# Mutating a minibinder against a phage tail assembly protein

Target, a phage tail assembly protein from Pseudomonadota: MTQKAAQPDQAAIALDTPIQRGEQTITDVMLRKPRSGELRGLTLNDLLHMEAGALIKLIPRISTPMLTETDMNRLDPADLTQMGTAVAGFLLPRAMKAADSLPV

Starting binder, 82 residues: EEKEEEKEIKKLEKLVKKEKNKKKKKRAKKFLKRIKKFQEEMREIIKEAEESGASPAIIEELRSIFSQPTKNLVKFFKKLMS

This is the structural model for those sequences.
Amino acid sequence: MTQKAAQPDQAAIALDTPIQRGEQTITDVMLRKPRSGELRGLTLNDLLHMEAGALIKLIPRISTPMLTETDMNRLDPADLTQMGTAVAGFLLPRAMKAADSLPV
Amino acid sequence: EEKEEEKEIKKLEKLVKKEKNKKKKKRAKKFLKRIKKFQEEMREIIKEAEESGASPAIIEELRSIFSQPTKNLVKFFKKLMS
């Protein structure tokens, strides 16, 4: 049994305000660590700064169930913050590596 | 700095306590809880970097990166409470 549980690749988000999708109600969302291709068109800086537009574009790419931009635009700010916190956690090791290895 | 962020959080706590609308107060409490959790996680990341021997320049950059999202979240909170 390994005890290397320090690096989360997924974050389970229990929504403070469930998402209504017609007759469906989404109460929990799983976010996974983004792949490099999923960051296309987004900057690490915007995501780490909790820029809402960047989060609204990224989270649909990494969420289960898959959220739409419409879902994201209606998301309670507390839940957006919860998701942005998870994203920051996923991306910060990568940001630290980039800063650590800067040639200039 | 961290001291300014703590002052802002305390102001938000006071706004929540004064709020009479039960629904709005409940939403504000949840939002404030998530802002505090964000700050806690960012502080843990900086602490881990310090303990791992990251240079002072890198630590300062991390502090700078994390100060802006707190300010953005505080502005959003005040807008919701107004």

All structures and binding effects here, however plausible, are computed predictions rather than measurements.

## The middle of binder helix 2

Round 1 mutates the starting design, our baseline, with Phe38 to Ile and Leu80 to Val. The predicted change in binding is a decrease. Phe38, in binder helix 2, had rested against target Met50 and Thr85, while binder Leu80, in helix 3, had no lasting contact. The variant has no reliable placement on the target. Isoleucine may be too short to replace the ring, but the two mutations cannot be separated.

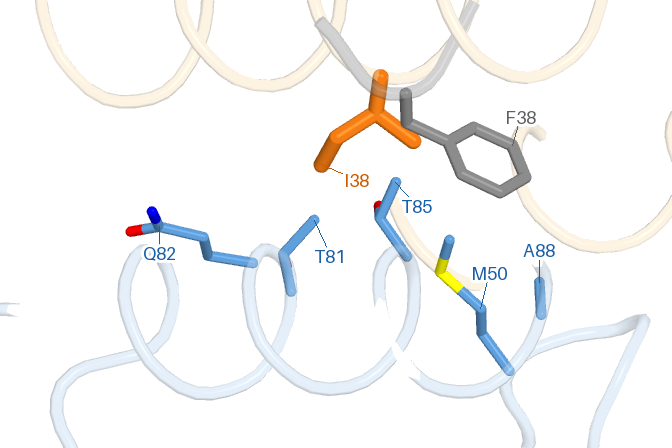
Phe38 to Ile near target Met50 and Thr85, with the old side chain gray, the new one orange and target residues blue. Here and below, any dashes link polar atoms that lie close in one sampled model; the discussion ignores those that don't recur across predictions.

Round 2 builds Lys30 to Ile, Arg34 to Asn, Phe38 to Tyr and Leu62 to Met onto the baseline. This variant is predicted to be the weaker binder. Lys30 had hydrogen-bonded to the backbone of target Asp16, Arg34 had formed a salt bridge with its side chain, and Leu62 had touched target Met96. The model cannot settle on a pose. Removing both positive charges beside that aspartate is a plausible cause, among others.

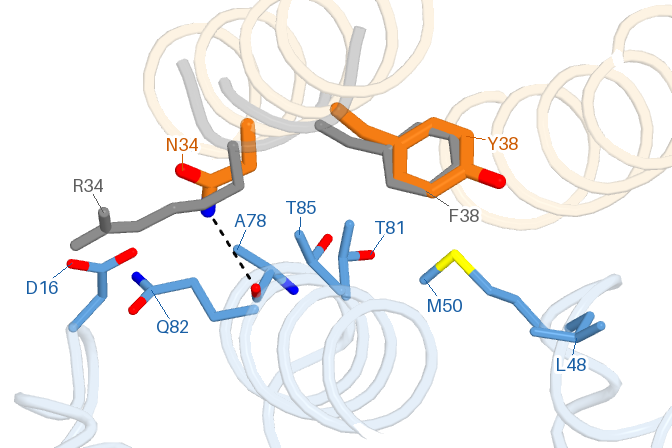
Arg34 to Asn and Phe38 to Tyr, with target Asp16, Met50, Gln82 and Thr85.

Round 3 sets Phe31 to Val, Glu41 to Asp, Ala49 to Val and Glu61 to Pro against the baseline: predicted weaker. Phe31 had covered target Pro77 and Ala78, and Glu41 had reached target Thr85. Binder Ala49 and Glu61 only grazed the target. No dependable pose remains. Shorter side chains may fall short of their partners, and proline, lacking a backbone NH, could disrupt helix 3.

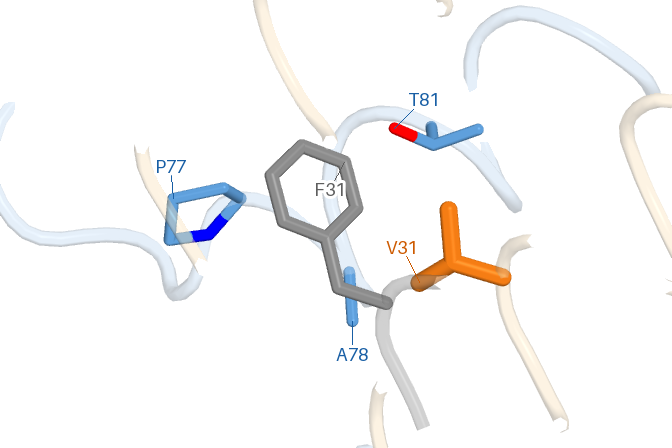
Phe31 to Val beside target Pro77, Ala78 and Thr81.

Round 4 makes one mutation, Arg34 to Lys. Modelled binding afterward is weaker. Besides pairing with target Asp16, the arginine had lain along target Ala78, Thr81 and Gln82. With lysine the pose becomes uncertain. Keeping the charge is apparently not enough in this background, perhaps because arginine's broad tip offers more hydrogen bonds and more surface.

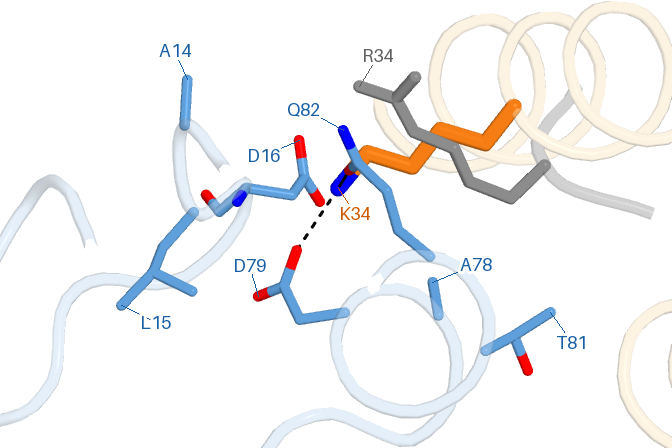
Arg34 to Lys among target Asp16, Ala78, Thr81 and Gln82.

Round 5 applies Lys30 to Arg, Arg34 to Lys, Ile45 to Tyr and Phe76 to His. Binding is expected to strengthen greatly, and this becomes the baseline. Arg30 stays against target Asp16, trading the backbone hydrogen bond for one to target Thr17 and a salt bridge with target Asp76. Lys34 keeps the arginine's contacts and adds a hydrogen bond to target Gln82. Tyr45 spreads across target Met1, Leu92 and Met96, where isoleucine reached only Leu92.

In helix 3, His76 meets target Ala52 and Leu80, where phenylalanine had no stable contact, and binder Phe77 now touches target Pro77. No single mutation can claim the gain. Since Lys34 alone was unfavorable, its companions seem either to outweigh it or to provide a setting that suits it.

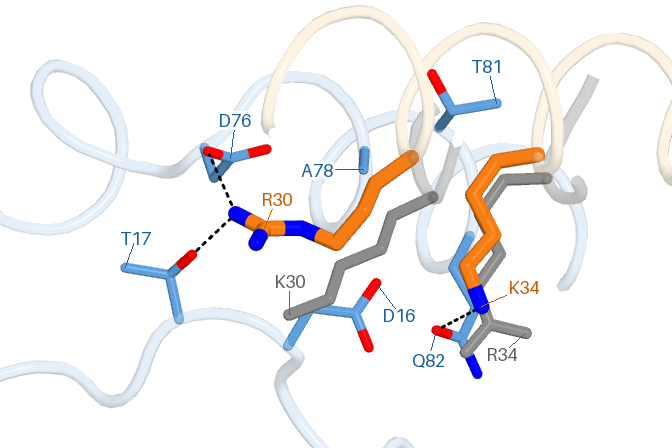
Arg34 to Lys and Lys30 to Arg, with target Asp16, Thr17, Asp76 and Gln82.

## Charges on helix 2 and the face of helix 3

Round 6 changes Glu44 to Asp. Predicted affinity for the target is roughly maintained, and the baseline stays. Neither side chain holds a consistent contact from this spot in helix 2, which likely explains the tolerance. Binder Glu61 picks up target Leu102, with no evident benefit.

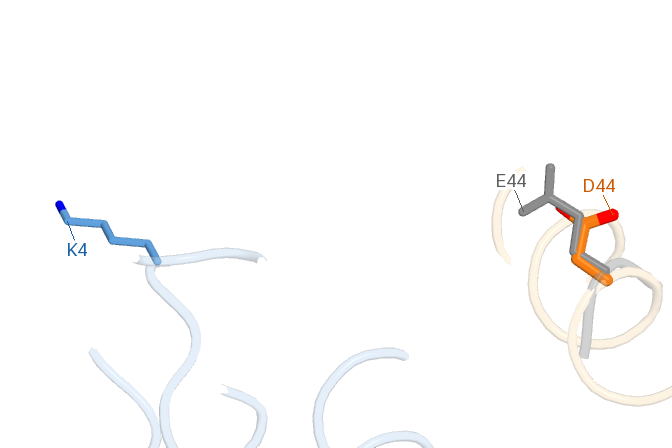
Glu44 to Asp near target Lys4.

Round 7 combines Lys34 to Glu, Glu44 to Lys, Glu48 to Asp and Phe66 to Tyr. The computed change in binding is a large decrease. Glu34 still touches target Ala78 and Thr81 but loses the salt bridge to target Asp16 and the hydrogen bond to target Gln82. Binder Arg30 pairs with the aspartate instead. Binder Asp48 hardly reaches target Lys4, Tyr66 gives up phenylalanine's contact with target Leu92, and Lys44 finds no partner. Placing a negative charge beside target Asp16 is a likely cost, as is the lost hydrophobic packing.

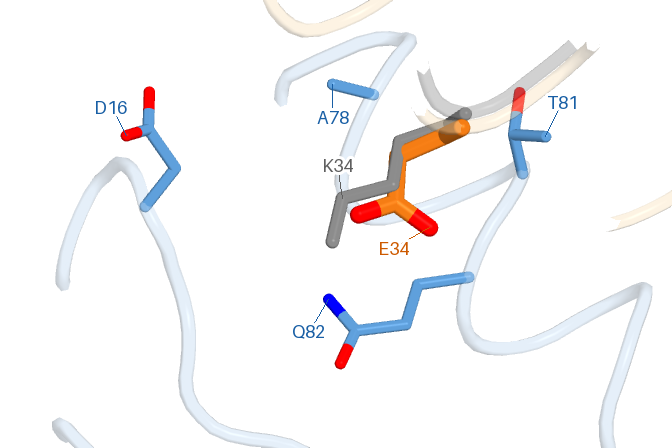
Lys34 to Glu facing target Asp16, Ala78, Thr81 and Gln82.

Round 8 builds Phe38 to Tyr and Gln68 to Glu onto the baseline. The variant is predicted to be much the weaker binder. Both residues keep their neighbors: target Met50 and Thr85 for position 38, and target His49 for position 68. Binder Glu41 even gains contact with target Thr85. Along helix 3, however, Ile65 leaves target Leu48, and Asn72 loses its hydrogen bonds to target Glu51 and the backbone of target His49. The added hydroxyl may fit poorly, or the new charge may be repelled by target Glu51, loosening this side of the interface.

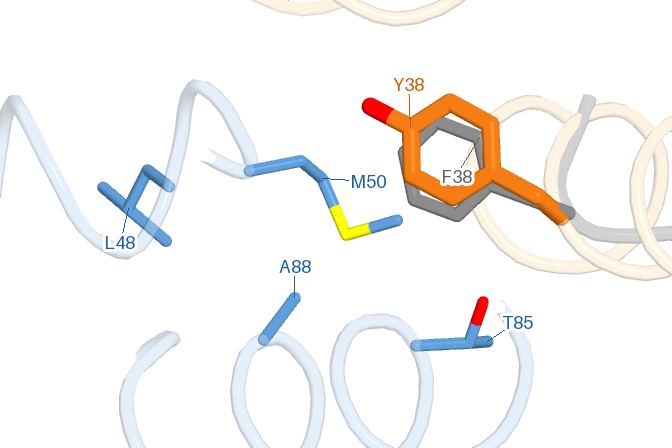
Phe38 to Tyr beside target Leu48, Met50, Thr85 and Ala88.

Round 9 compares binder Leu80 to Met with the baseline: predicted stronger, so the mutation is carried forward. By now this leucine, near the end of helix 3, touches target Pro77. Methionine keeps that contact and extends to target Arg74, while binder His76 also settles against target Pro77. The longer, flexible side chain probably reaches surface that a branched one cannot. As the only mutation, it earns the credit.

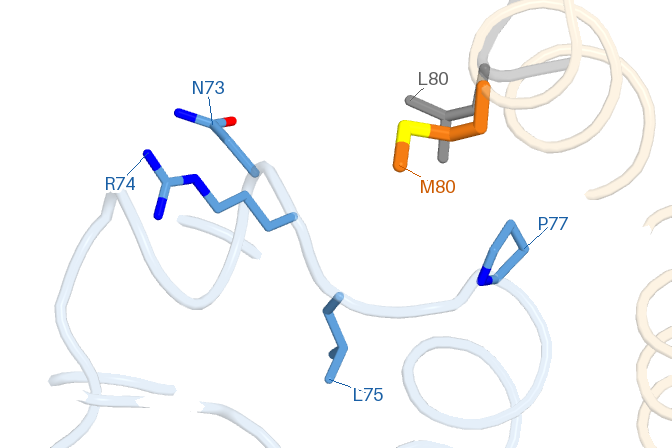
Binder Leu80 to Met next to target Arg74 and Pro77.

Round 10 pairs Lys34 to Gln with Ile65 to His. Modelled binding afterward is much weaker. Lys34 had bonded to target Asp16 and Gln82, and Ile65 had leaned on target Leu48. The variant cannot be placed with confidence. Glutamine cannot form a salt bridge, and histidine is a more polar partner for a leucine, so either could be responsible.

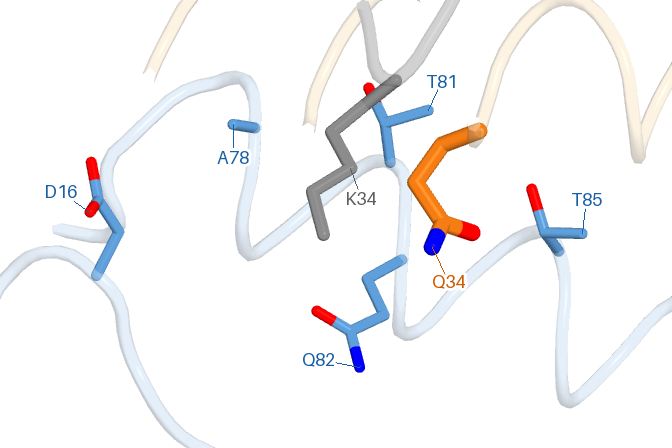
Lys34 to Gln with target Asp16, Ala78, Thr81 and Gln82.

Round 11 applies Lys34 to Met and Ile65 to Val. Binding is expected to weaken sharply. Again no trustworthy pose emerges. Methionine resembles lysine's hydrocarbon stem without the charged tip, while valine stays hydrophobic but offers target Leu48 one carbon less. With rounds 7 and 10, this suggests that position 34 needs its positive charge, although that charge is never removed on its own.

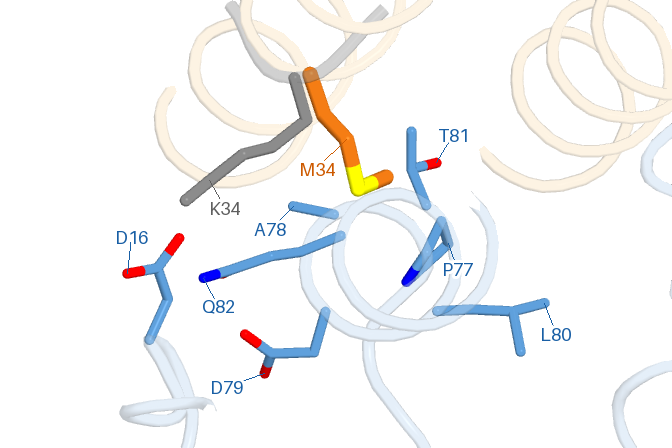
Lys34 to Met, laid onto the earlier design's pose, near target Asp16, Thr81 and Gln82.

## The patches around target Leu92 and Pro77

Round 12 introduces Arg30 to Lys, Phe31 to His, Tyr45 to His and Leu62 to Phe. Predicted affinity falls steeply from the baseline. In the baseline model, Tyr45 hydrogen-bonds to the backbone of target Leu92. His45 still touches target Leu92 and Met96 but loses this bond, perhaps through shorter reach. Lys30 only brushes target Asp16.

His31 adds a hydrogen bond to target Thr81, and Phe62 adds contact with target Ala95. Yet binder Lys34 loses target Thr81, and binder His76 and Phe77 both leave target Pro77. The new contacts apparently do not repay the lost ones.

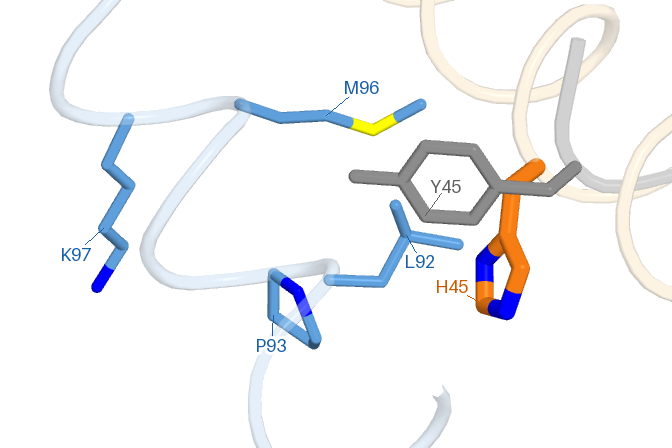
Tyr45 to His against target Leu92, Pro93 and Met96.

Round 13 makes Arg27 to Tyr, Arg30 to Gly, Tyr45 to Leu and Gln68 to Ile. The predicted change in binding is a large decrease. Arg27 had formed a salt bridge with target Asp76, Arg30 had rested on target Asp16, and Gln68 had touched target His49. The pose is now unresolved. Stripping two arginines from an acidic region could account for this, as could losing the ring and hydroxyl of Tyr45.

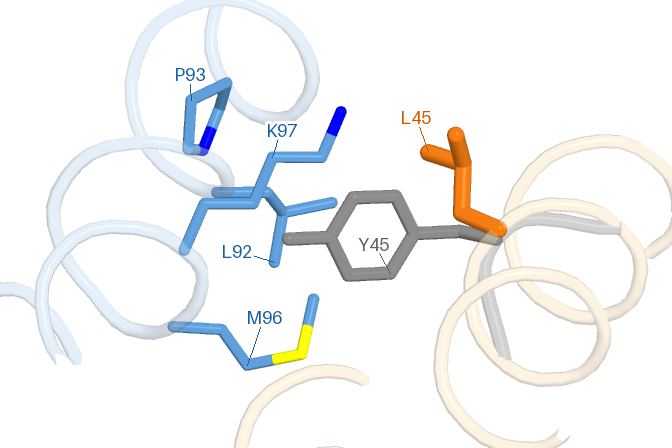
Tyr45 to Leu, laid onto the earlier design's pose, with target Leu92, Pro93 and Met96.

Round 14 builds Leu73 to Ser and His76 to Tyr onto the baseline. The result is predicted to be a far weaker binder. Leu73 had spanned target Met50 and Thr81, and His76 had sat against target Ala52, Pro77 and Leu80. No convincing pose is found. Small, polar serine probably leaves a hydrophobic gap, and the larger tyrosine may crowd its neighbors.

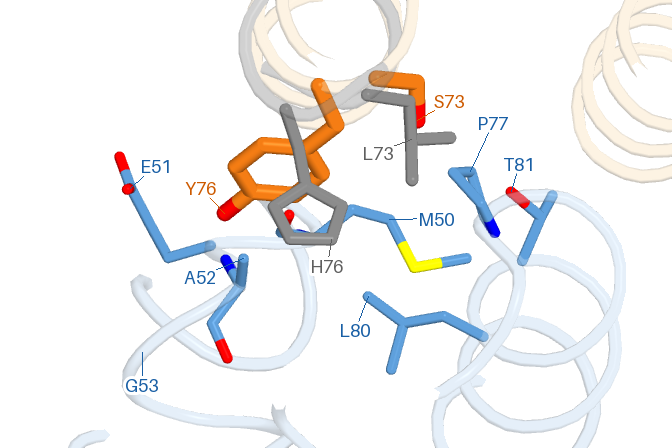
His76 to Tyr and Leu73 to Ser, laid onto the earlier design's pose, near target Met50, Ala52, Pro77 and Thr81.

Round 15 tests Arg30 to Leu, Glu41 to Lys, Tyr45 to Phe and Pro69 to Val against the baseline: predicted much weaker. The variant lacks a well-defined pose. Phenylalanine cannot make tyrosine's hydrogen bond to the target backbone, and leucine removes a positive charge beside target Asp16. Pro69 had rested on target His49 and Met50, while Glu41 only skimmed target Thr85. The cost cannot be divided among the four.

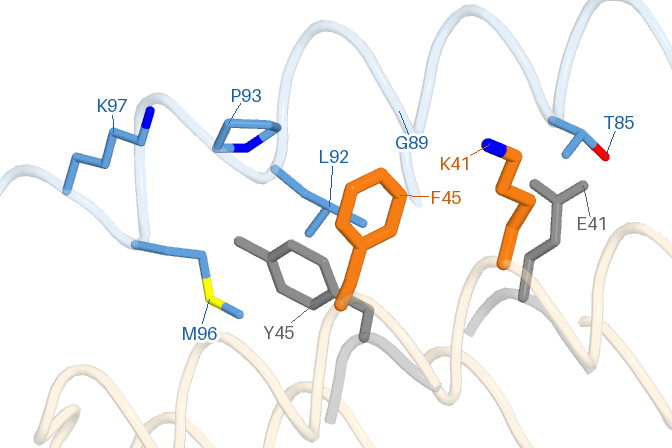
Tyr45 to Phe and Glu41 to Lys, with target Thr85, Leu92 and Met96.

## Along binder helix 3

Round 16 changes Ala57 to Gly. Modelled binding afterward is about the same, and the baseline is kept. Neither residue engages the target steadily, so the missing methyl group seems to matter little. Binder Glu61 and Leu62 gain contact with target Leu102 without a clear effect.

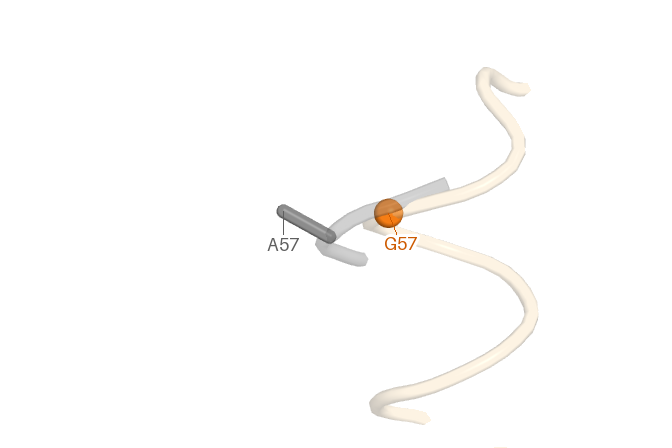
Ala57 to Gly, with no target residue close enough to be drawn.

Round 17 applies Lys23 to Asp and Pro69 to Gly. Binding is expected to strengthen, and both mutations join the baseline. Position 23, in helix 2, has no steady contact before or after. Gly69 only grazes target Leu48, His49 and Met50, where proline sat firmly against the latter two.

Elsewhere, binder Glu41 meets target Thr85, Met42 meets target Ala88, and the Tyr45 hydrogen bond moves from the backbone of target Leu92 to that of Pro93. Binder His76 lets go of target Ala52 and Leu80. Contacts at the mutated sites do not explain the gain. Removing the proline may let the helices reseat, though Asp23 could also contribute.

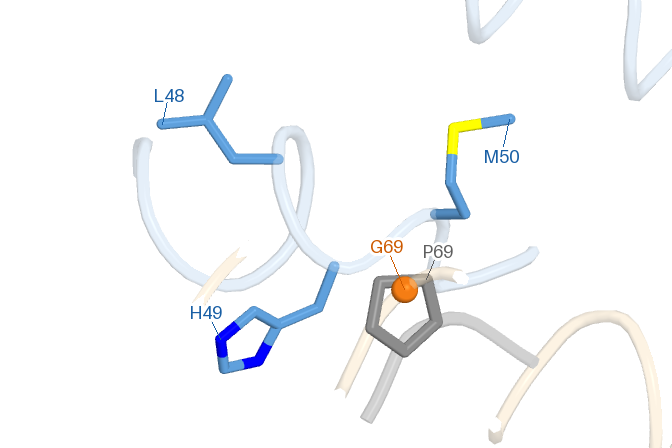
Pro69 to Gly beside target Leu48, His49 and Met50.

Round 18 combines Phe31 to Asn, Glu44 to Leu, Leu62 to Phe and His76 to Gly. Predicted affinity decreases relative to the baseline, which stands. Asn31 still meets target Pro77 and Ala78, but with a small polar group in place of a ring. Leu44 loses the contact with target Lys4 that glutamate makes in this baseline. Phe62 trades target Leu102 for Leu92, Ala95 and Met96, and position 76 has no lasting contact either way. Binder Tyr45 shifts its hydrogen bond from target Pro93 back to Leu92, and Glu61 leaves target Leu102. Poorer hydrophobic cover at position 31 is one possible cause.

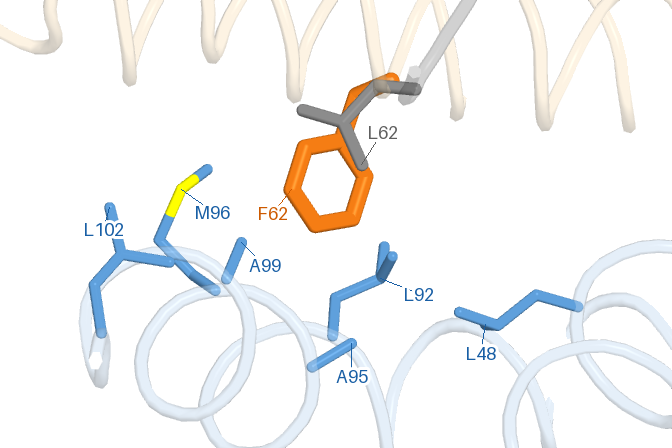
Leu62 to Phe among target Leu92, Ala95, Met96 and Leu102.

## What this target wants from a binder

The best design is the round 17 variant, carrying Lys23 to Asp, Lys30 to Arg, Arg34 to Lys, Ile45 to Tyr, Pro69 to Gly, Phe76 to His and Leu80 to Met. It is predicted to bind far better than the start, with a confidently modelled interface.

Final sequence: EEKEEEKEIKKLEKLVKKEKNKDKKKRAKRFLKKIKKFQEEMREYIKEAEESGASPAIIEELRSIFSQGTKNLVKHFKKMMS

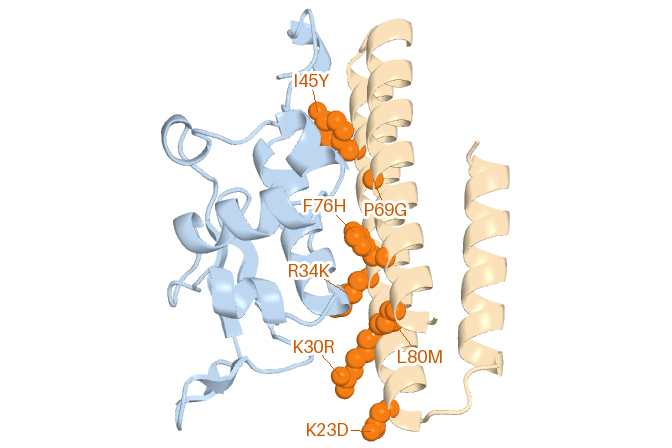
The final complex, with the target pale blue, the binder pale orange and side chains that differ from the start as orange spheres.

The predictions favor long, positive side chains at binder positions 27, 30 and 34, facing the region around target Asp16 and Asp76. In the final model, Arg27 pairs with target Asp76, Arg30 rests on target Asp16, and Lys34 hydrogen-bonds to target Gln82, though its earlier salt bridge is absent. Arginine and lysine are not freely interchangeable here.

They also favor aromatic rings along helix 2: Phe31 on target Pro77 and Ala78, Phe38 on target Met50 and Thr85, and Tyr45 across target Leu92, Pro93 and Met96, with a hydrogen bond to the backbone. On helix 3, hydrophobic Ile65, Phe66 and Leu73 cover target Leu48, Leu92 and Met50 respectively, while neutral, polar Gln68 and Asn72 meet target His49. Methionine is preferred to leucine at binder position 80, the only gain traced to a single mutation. Glycine at 69 is favored together with Asp23, and positions 44 and 57 tolerate small changes.

The models argue against neutral or acidic residues at 30 and 34, smaller or more polar replacements for the hydrophobic anchors, and giving up Tyr45. Most of these warnings come from combined mutations, so they are firmer as a pattern than for any one position.